A minibinder against DNA-binding protein HU

The target is HU from Sphingomonadales, a bacterial DNA-binding protein: MNKQELIATVADSSGLARGDAVKAVDAVFESITAALKKGDEVRLVGFGTFSVSKRKASTGRNPRTGEPMTIKASSQPKFKPGKLLKDSVN

The starting design is a minibinder of 90 residues: SFEKKLDFLEKKILKLFPPELREDAKSQLNIFKSAERRQKSKSVRKSIRALAKSMVKHMVKIAIAEAKKQGLSTKKLKDLFNFVDNFNFN

Modelled complex:
């Protein structure tokens, strides 16, 4: 299922015209992205939680040579499925 | 306003939903508040409000199913669903 097909399903379920559903769905994704940029979680009832996992810069060892190396700071968006979603697929 | 209307619905949700769904519902309502607030177009705001109505109805259905699973009464949640169905999100 691609984004266009998802929007079609949303339009049918909500009673929105397709063009209106495109705009509303895009606005929702933009809001989720904005929340994650602020470091907020996005919790969706019956679905799961979007969050950002942050790794600080640190010093580790090169596993091939044993020499010290810098591990870069990074931020990774993550999704943790909720129980209801997990149950739905089983 | 749309945000004040969702704040009103949130109060009912926090009172009636199973405890484990309350923070998820609050977070999900905040996404729709943010989505609507970020848009400058009145037509896009109206489309987001229509989608929010569909989403709130869906959250209440999930809460009903969870309450049934826990052996809890669903009467007040079913009343809430009917209230939301007739509630003006515009």
């Amino acid at each position: 299922m691609n984004k266009q097909e998802l929007i079609a399903t949303v339009a049918d379920s909500s009673g929105l015209a397709r063009g209106d559903a495109v705009k509303a769905v895009d606005a929702v994704f933009e809001s989720i992205t904005a929340a994650l940029k602020k470091g907020d979680e996005v919790r969706l009832v019956g679905f799961g939680t979007f969050s950002v996992s942050k790794r600080k810069a640190s010093t580790g060892r090169n596993p091939r040579t044993g020499e010290p190396m810098t591990i870069k700071a990074s931020s990774q968006p993550k999704f943790k499925p909720g129980k209801l979603l997990k149950d739905s697929v089983n | 306003s749309f945000e004040k209307k969702l704040d009103f619905l949130e109060k009912k949700i926090l009172k009636l939903f199973p405890p484990e769904l309350r923070e998820d519902a609050k977070s999900q309502l905040n996404i729709f508040k943010s989505a609507e607030r970020r848009q400058k177009s009145k037509s896009v705001r109206k489309s987001i409000r229509a989608l929010a109505k569909s989403m709130v109805k869906h959250m209440v259905k999930i809460a009903i199913a969870e309450a049934k699973k826990q052996g809890l009464s669903t009467k007040k949640l079913k009343d809430l669903f009917n209230f939301v169905d007739n509630f003006n999100f515009n």

Every structure and outcome here is computed, and none has been checked by experiment.

The site on HU takes in a helical face running from Asp20 to Ala35, the nearby Gly15–Leu16 loop, and a short strand, Val42 to Leu44, that leads into a loop at Val45. The binder's second helix meets the strand with Asp24, Ser27 and Gln28, then crosses the target helix with Ile31, Phe32 and Ala35. Its third helix lays Val44, Ser47, Ile48 and Leu51 against the same target helix and continues toward the Val45 loop. Each variant is compared with its parent, the best design up to that point.

Engineered into the starting design, Q28F greatly loosens predicted binding. In the parent, binder Gln28 makes a main-chain hydrogen bond with target Arg43, lies against Leu44 and bonds to the backbone of Val45. With phenylalanine, the binder cannot be placed reliably on the target. The ring has none of the amide's hydrogen-bonding groups, so it probably leaves the target backbone short of a partner.

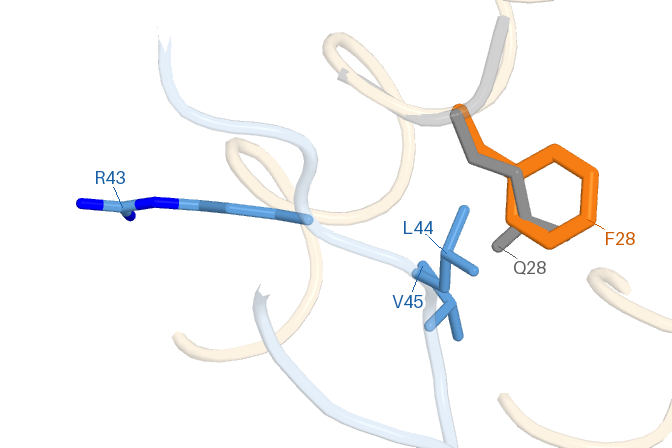
Q28F beside target Arg43, Leu44 and Val45, with the old side chain in gray, the new one in orange and target residues in blue. Each close-up shows one of several predicted models, with close polar atoms joined by dashes; the text goes by what most predictions agree on, which may be fewer bonds.

With L51A present, the binder's hold is expected to weaken sharply. Leu51, on the binder's third helix, rests on target Ala24, and the alanine variant has no dependable docked arrangement. A methyl group presumably cannot fill the space between the helices that leucine occupies.

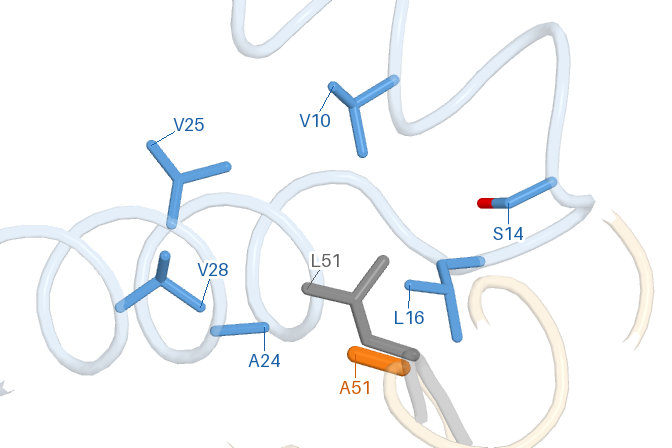
L51A with target Val10, Ser14, Leu16, Ala24, Val25 and Val28.

Introducing Q28L lowers the computed affinity by a wide margin. The parent's contacts with target Arg43, Leu44 and Val45 again give way to an uncertain complex. Leucine is much nearer to glutamine in size than phenylalanine is, so the two results together point to the missing polar amide more than to bulk.

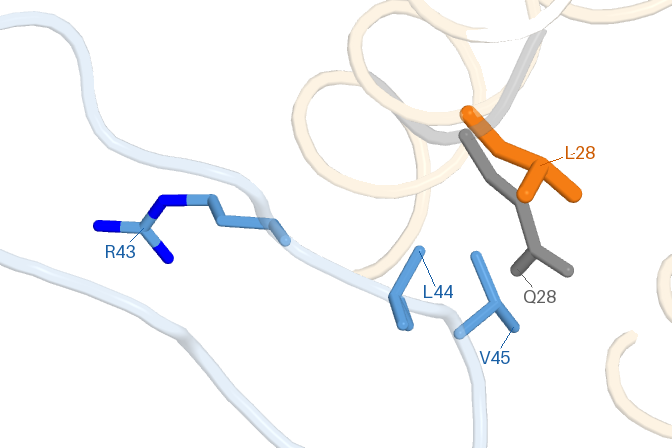
Q28L next to target Arg43, Leu44 and Val45.

Built into the parent, R38K loosens modelled binding. Binder Arg38, late in the second helix, only grazes target Glu30, Ser31 and Ala34, yet the lysine variant has no well-defined position on HU. The charge is conserved, and such light contacts do not explain the loss.

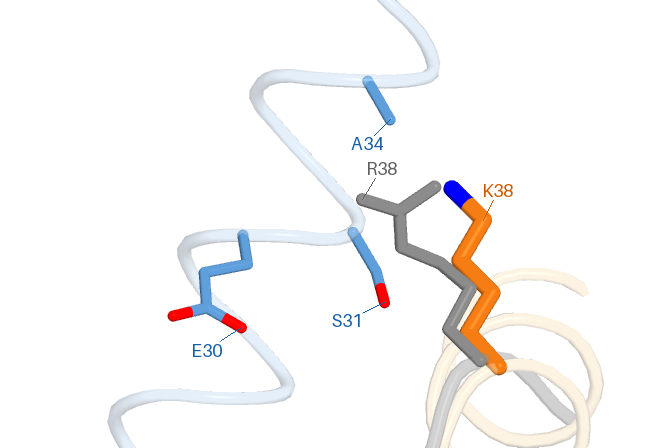
R38K near target Glu30, Ser31 and Ala34.

With I62T in place, the predicted hold stays about the same. Ile62, on the binder's third helix, touches target Val45 and Gly46, whereas threonine keeps only Val45. A close approach of like charges, binder Lys69 and target Lys83, also disappears. The position seems to tolerate a smaller, more polar branched side chain, but the substitution is not carried forward.

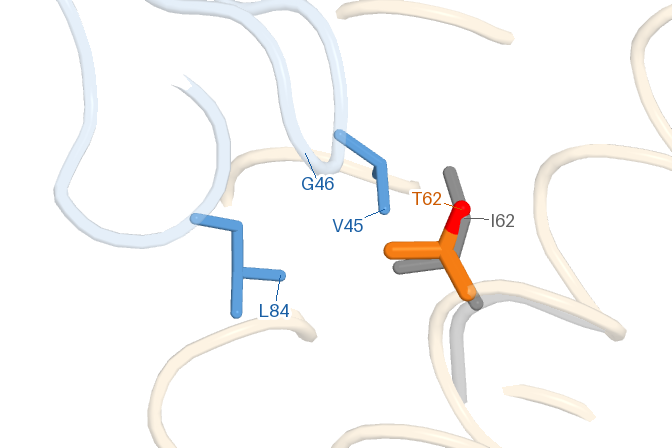
I62T with target Val45, Gly46 and Leu84.

Introducing A50R raises the predicted affinity, and this variant becomes the parent. Ala50, on the binder's third helix, simply sits against target Leu16. Arginine keeps that contact and adds a hydrogen bond to the backbone of Gly15. Loops often leave carbonyl oxygens exposed, and the gain probably comes from a side chain long enough to bring a donor to one.

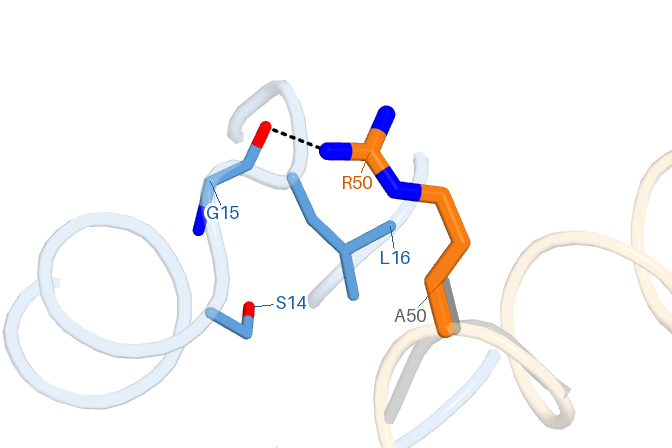
A50R beside target Ser14, Gly15 and Leu16.

Engineered into this new parent, A25D severely weakens computed binding. Ala25, on the binder's second helix, makes only glancing contact with target Val45, and with aspartate no convincing complex emerges. A carboxylate here would likely be partly stripped of water beside a hydrophobic side chain. A residue that contributes little contact can still be hard to replace.

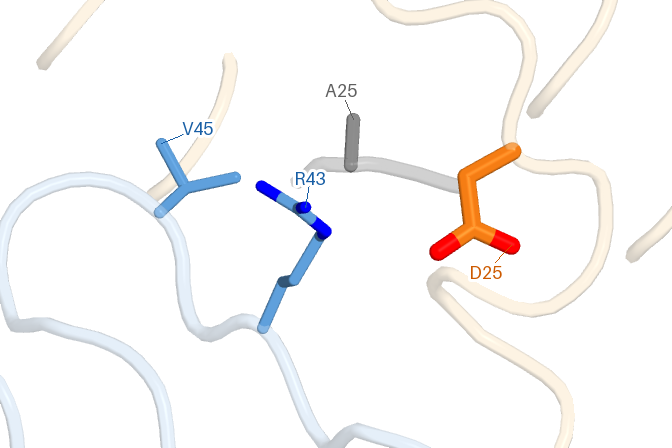
A25D, superimposed on the parent's pose, with target Arg43 and Val45.

When K69H is present, the binder is expected to hold about as well as before. Lys69, far along the binder's third helix, pairs with target Asp87 in the starting model but has no consistent partner in this parent. Histidine merely brushes target Lys83. The position appears peripheral, and the lysine stays.

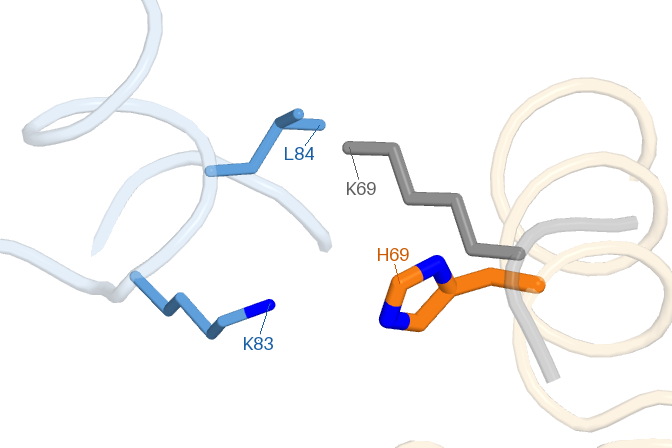
K69H near target Lys83 and Leu84.

Introducing I48M lowers the modelled affinity steeply. Ile48, on the binder's third helix, covers target Ala24 and Ala27, while methionine contacts only Ala24. Binder Phe32 also comes away from target Val28, and binder Ser54 from target Ser14; a new hydrogen bond between binder Ser47 and target Asp20 does not make up the difference. The alanines offer a shallow surface that suits a compact, branched side chain, and the longer methionine may disturb the seating of both binder helices.

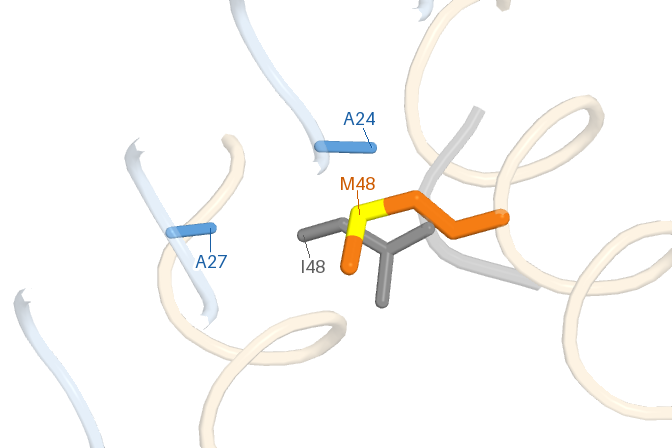
I48M against target Ala24 and Ala27.

Built into the parent, R50K tightens predicted binding and is carried forward. Lysine retains the hydrogen bond to the backbone of target Gly15 and the contact with Leu16, and now lies against Gly15 as well. Elsewhere, target Ser31 gains hydrogen bonds from binder Ser34 and the backbone of binder Ile31. The slimmer lysine may fit the loop more closely than arginine and let the second helix settle, though the local and distant gains cannot be separated.

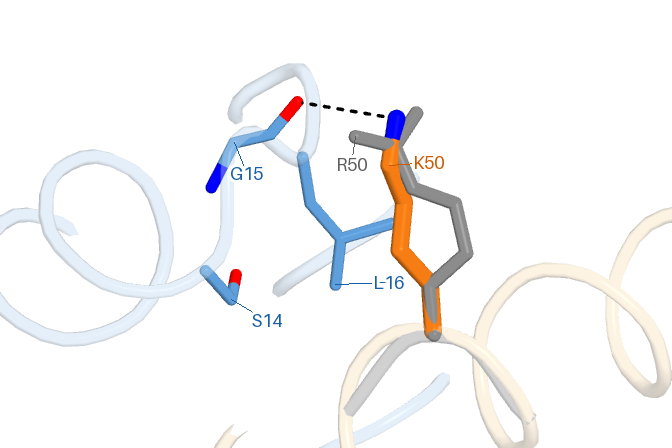
R50K beside target Ser14, Gly15 and Leu16.

With I31W present, the computed hold becomes far weaker. Binder Ile31 sits where the target's helix and strand come together, touching Ser31, Ile32 and Val42. The tryptophan variant yields no trustworthy binding mode. Both residues are hydrophobic, so the likely trouble is shape, with the indole too large for the space that isoleucine fills.

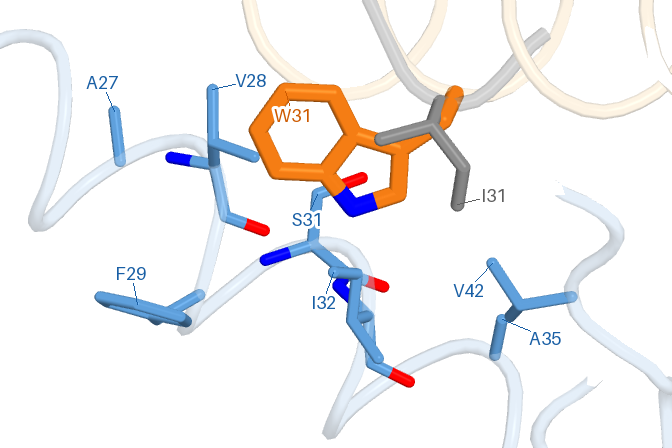
I31W, superimposed on the parent's pose, among target residues including Val28, Ser31, Ile32 and Val42.

Introducing R38K, this time alongside Lys50, greatly lowers the predicted affinity. Lysine skims target Glu30, Ser31 and Ala34 just as arginine does, but the interface changes elsewhere. The hydrogen bonds from binder Ile31 and Ser34 to target Ser31 are lost, and binder Ser47 trades target Asp20 for Leu16. Binder Ser43 now bonds to target Asp20, and binder Ile62 reaches target Leu84. This suggests a shift of the whole binder, although why arginine is preferred in both parents remains unclear.

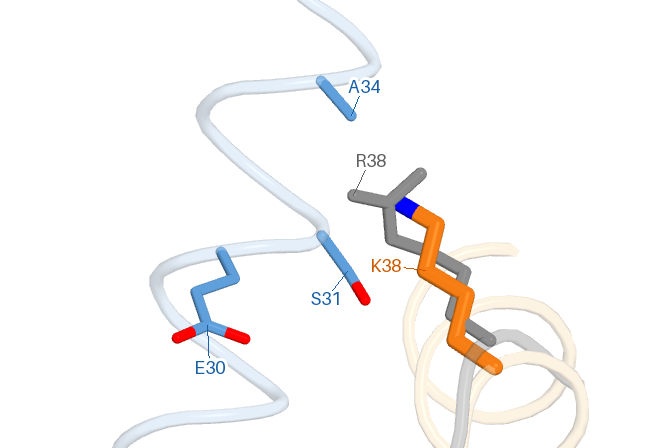
R38K with target Glu30, Ser31 and Ala34.

Engineered into the parent, S47P strengthens modelled binding, and the proline is kept. Like the serine, it rests on target Asp20. Binder Gln39 loses its contact with target Ala27, and the intermittent salt bridge from binder Lys69 to target Asp87 drops out, so the contacts do not account for the gain. The residue lies near the start of the third helix, where proline is more easily tolerated than in the middle, and it may help fix the local backbone.

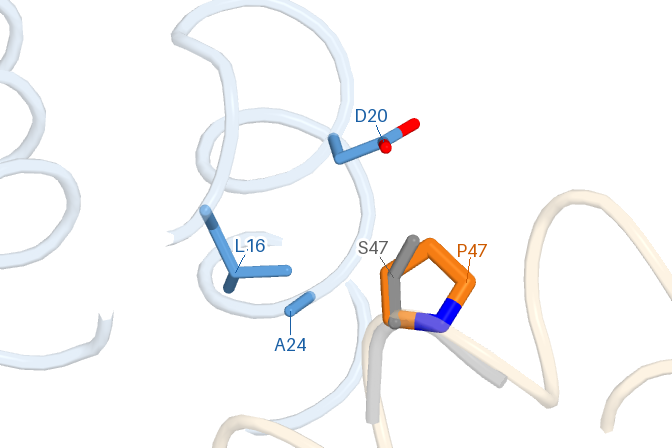
S47P near target Leu16, Asp20 and Ala24.

With D24F in place, the binder's grip is predicted to loosen drastically. Binder Asp24 forms a salt bridge with target Arg43 and lies against both that residue and Val45. With phenylalanine, the placement of the binder becomes uncertain. Losing the charge pair is a plausible cause, and the ring may also crowd the strand.

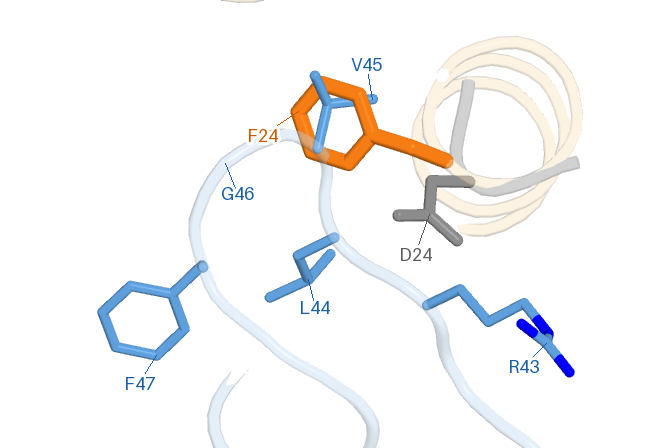
D24F, superimposed on the parent's pose, with target Arg43 through Phe47.

Introducing S27M brings a large drop in computed affinity. Binder Ser27 hydrogen-bonds to the backbone of target Arg43; methionine touches Arg43 and Glu41 but cannot supply that bond. The main-chain bond from binder Gln28 to Arg43 goes too, as do the bonds to target Ser31. A small hydroxyl seems to let the helix approach the strand closely, whereas a long side chain props it away.

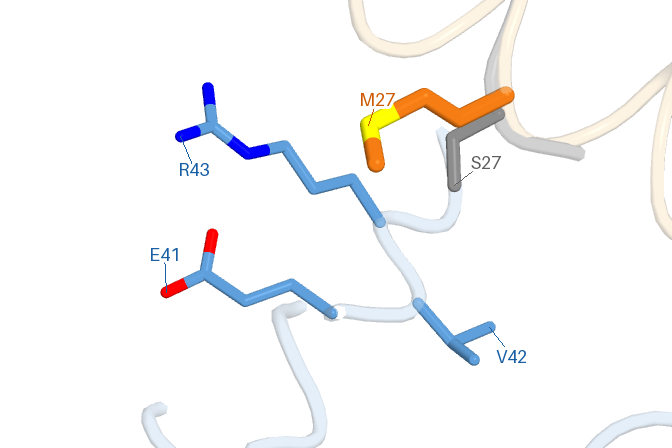
S27M alongside target Glu41, Val42 and Arg43.

Built into the parent, E23K leaves predicted binding essentially unchanged and is not retained. Glutamate and lysine at this position on the binder's second helix both make only marginal contact with target Arg43. That a charge reversal matters so little suggests that Asp24 is the arginine's important partner.

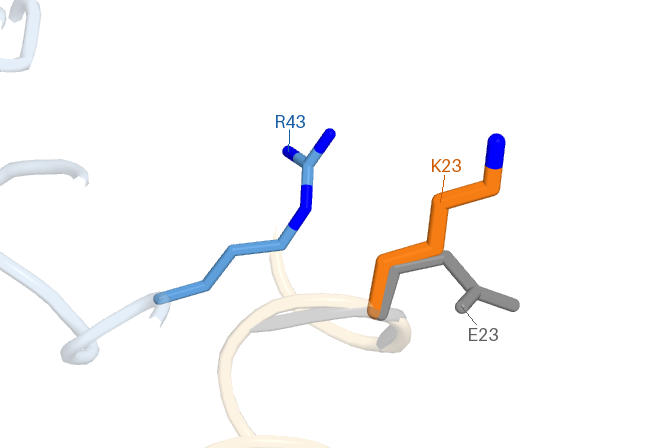
E23K near target Arg43.

The best design overall is S47P/A50K relative to the start: SFEKKLDFLEKKILKLFPPELREDAKSQLNIFKSAERRQKSKSVRKPIRKLAKSMVKHMVKIAIAEAKKQGLSTKKLKDLFNFVDNFNFN

Its predicted binding is far better than that of the starting design, and its interface is modelled with confidence.

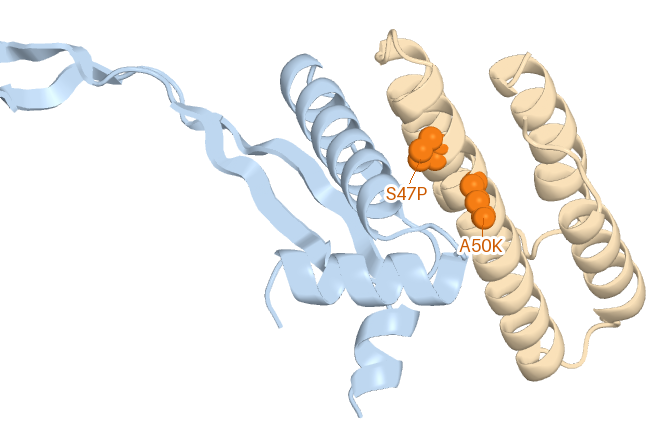
The whole final complex, with the target in pale blue, the binder in pale orange and the S47P/A50K side chains as orange spheres.

The predictions favor a binder that meets the HU strand with closely fitted polar groups: aspartate at 24 for the side chain of target Arg43, serine at 27 for its backbone, and glutamine at 28 for the backbone around Val45. Against the target helix they favor aliphatic side chains of matching size, namely Ile31, Ile48 and Leu51, with binder Phe32 on target Val28 and binder Ser34 bonded to target Ser31. At position 50, a long hydrogen-bond donor that reaches target Gly15 is preferred, lysine more than arginine. Proline at 47 and arginine at 38 are also favored, for reasons the contacts leave open.

The models argue against larger hydrophobic residues at binder positions 24 and 27, a nonpolar replacement for Gln28, and aspartate in place of Ala25. They also disfavor tryptophan at 31, methionine at 48 and alanine at 51, so hydrophobicity without the matching shape appears insufficient. Binder positions 23, 62 and 69 each accept the one substitution tried, with little predicted gain or cost.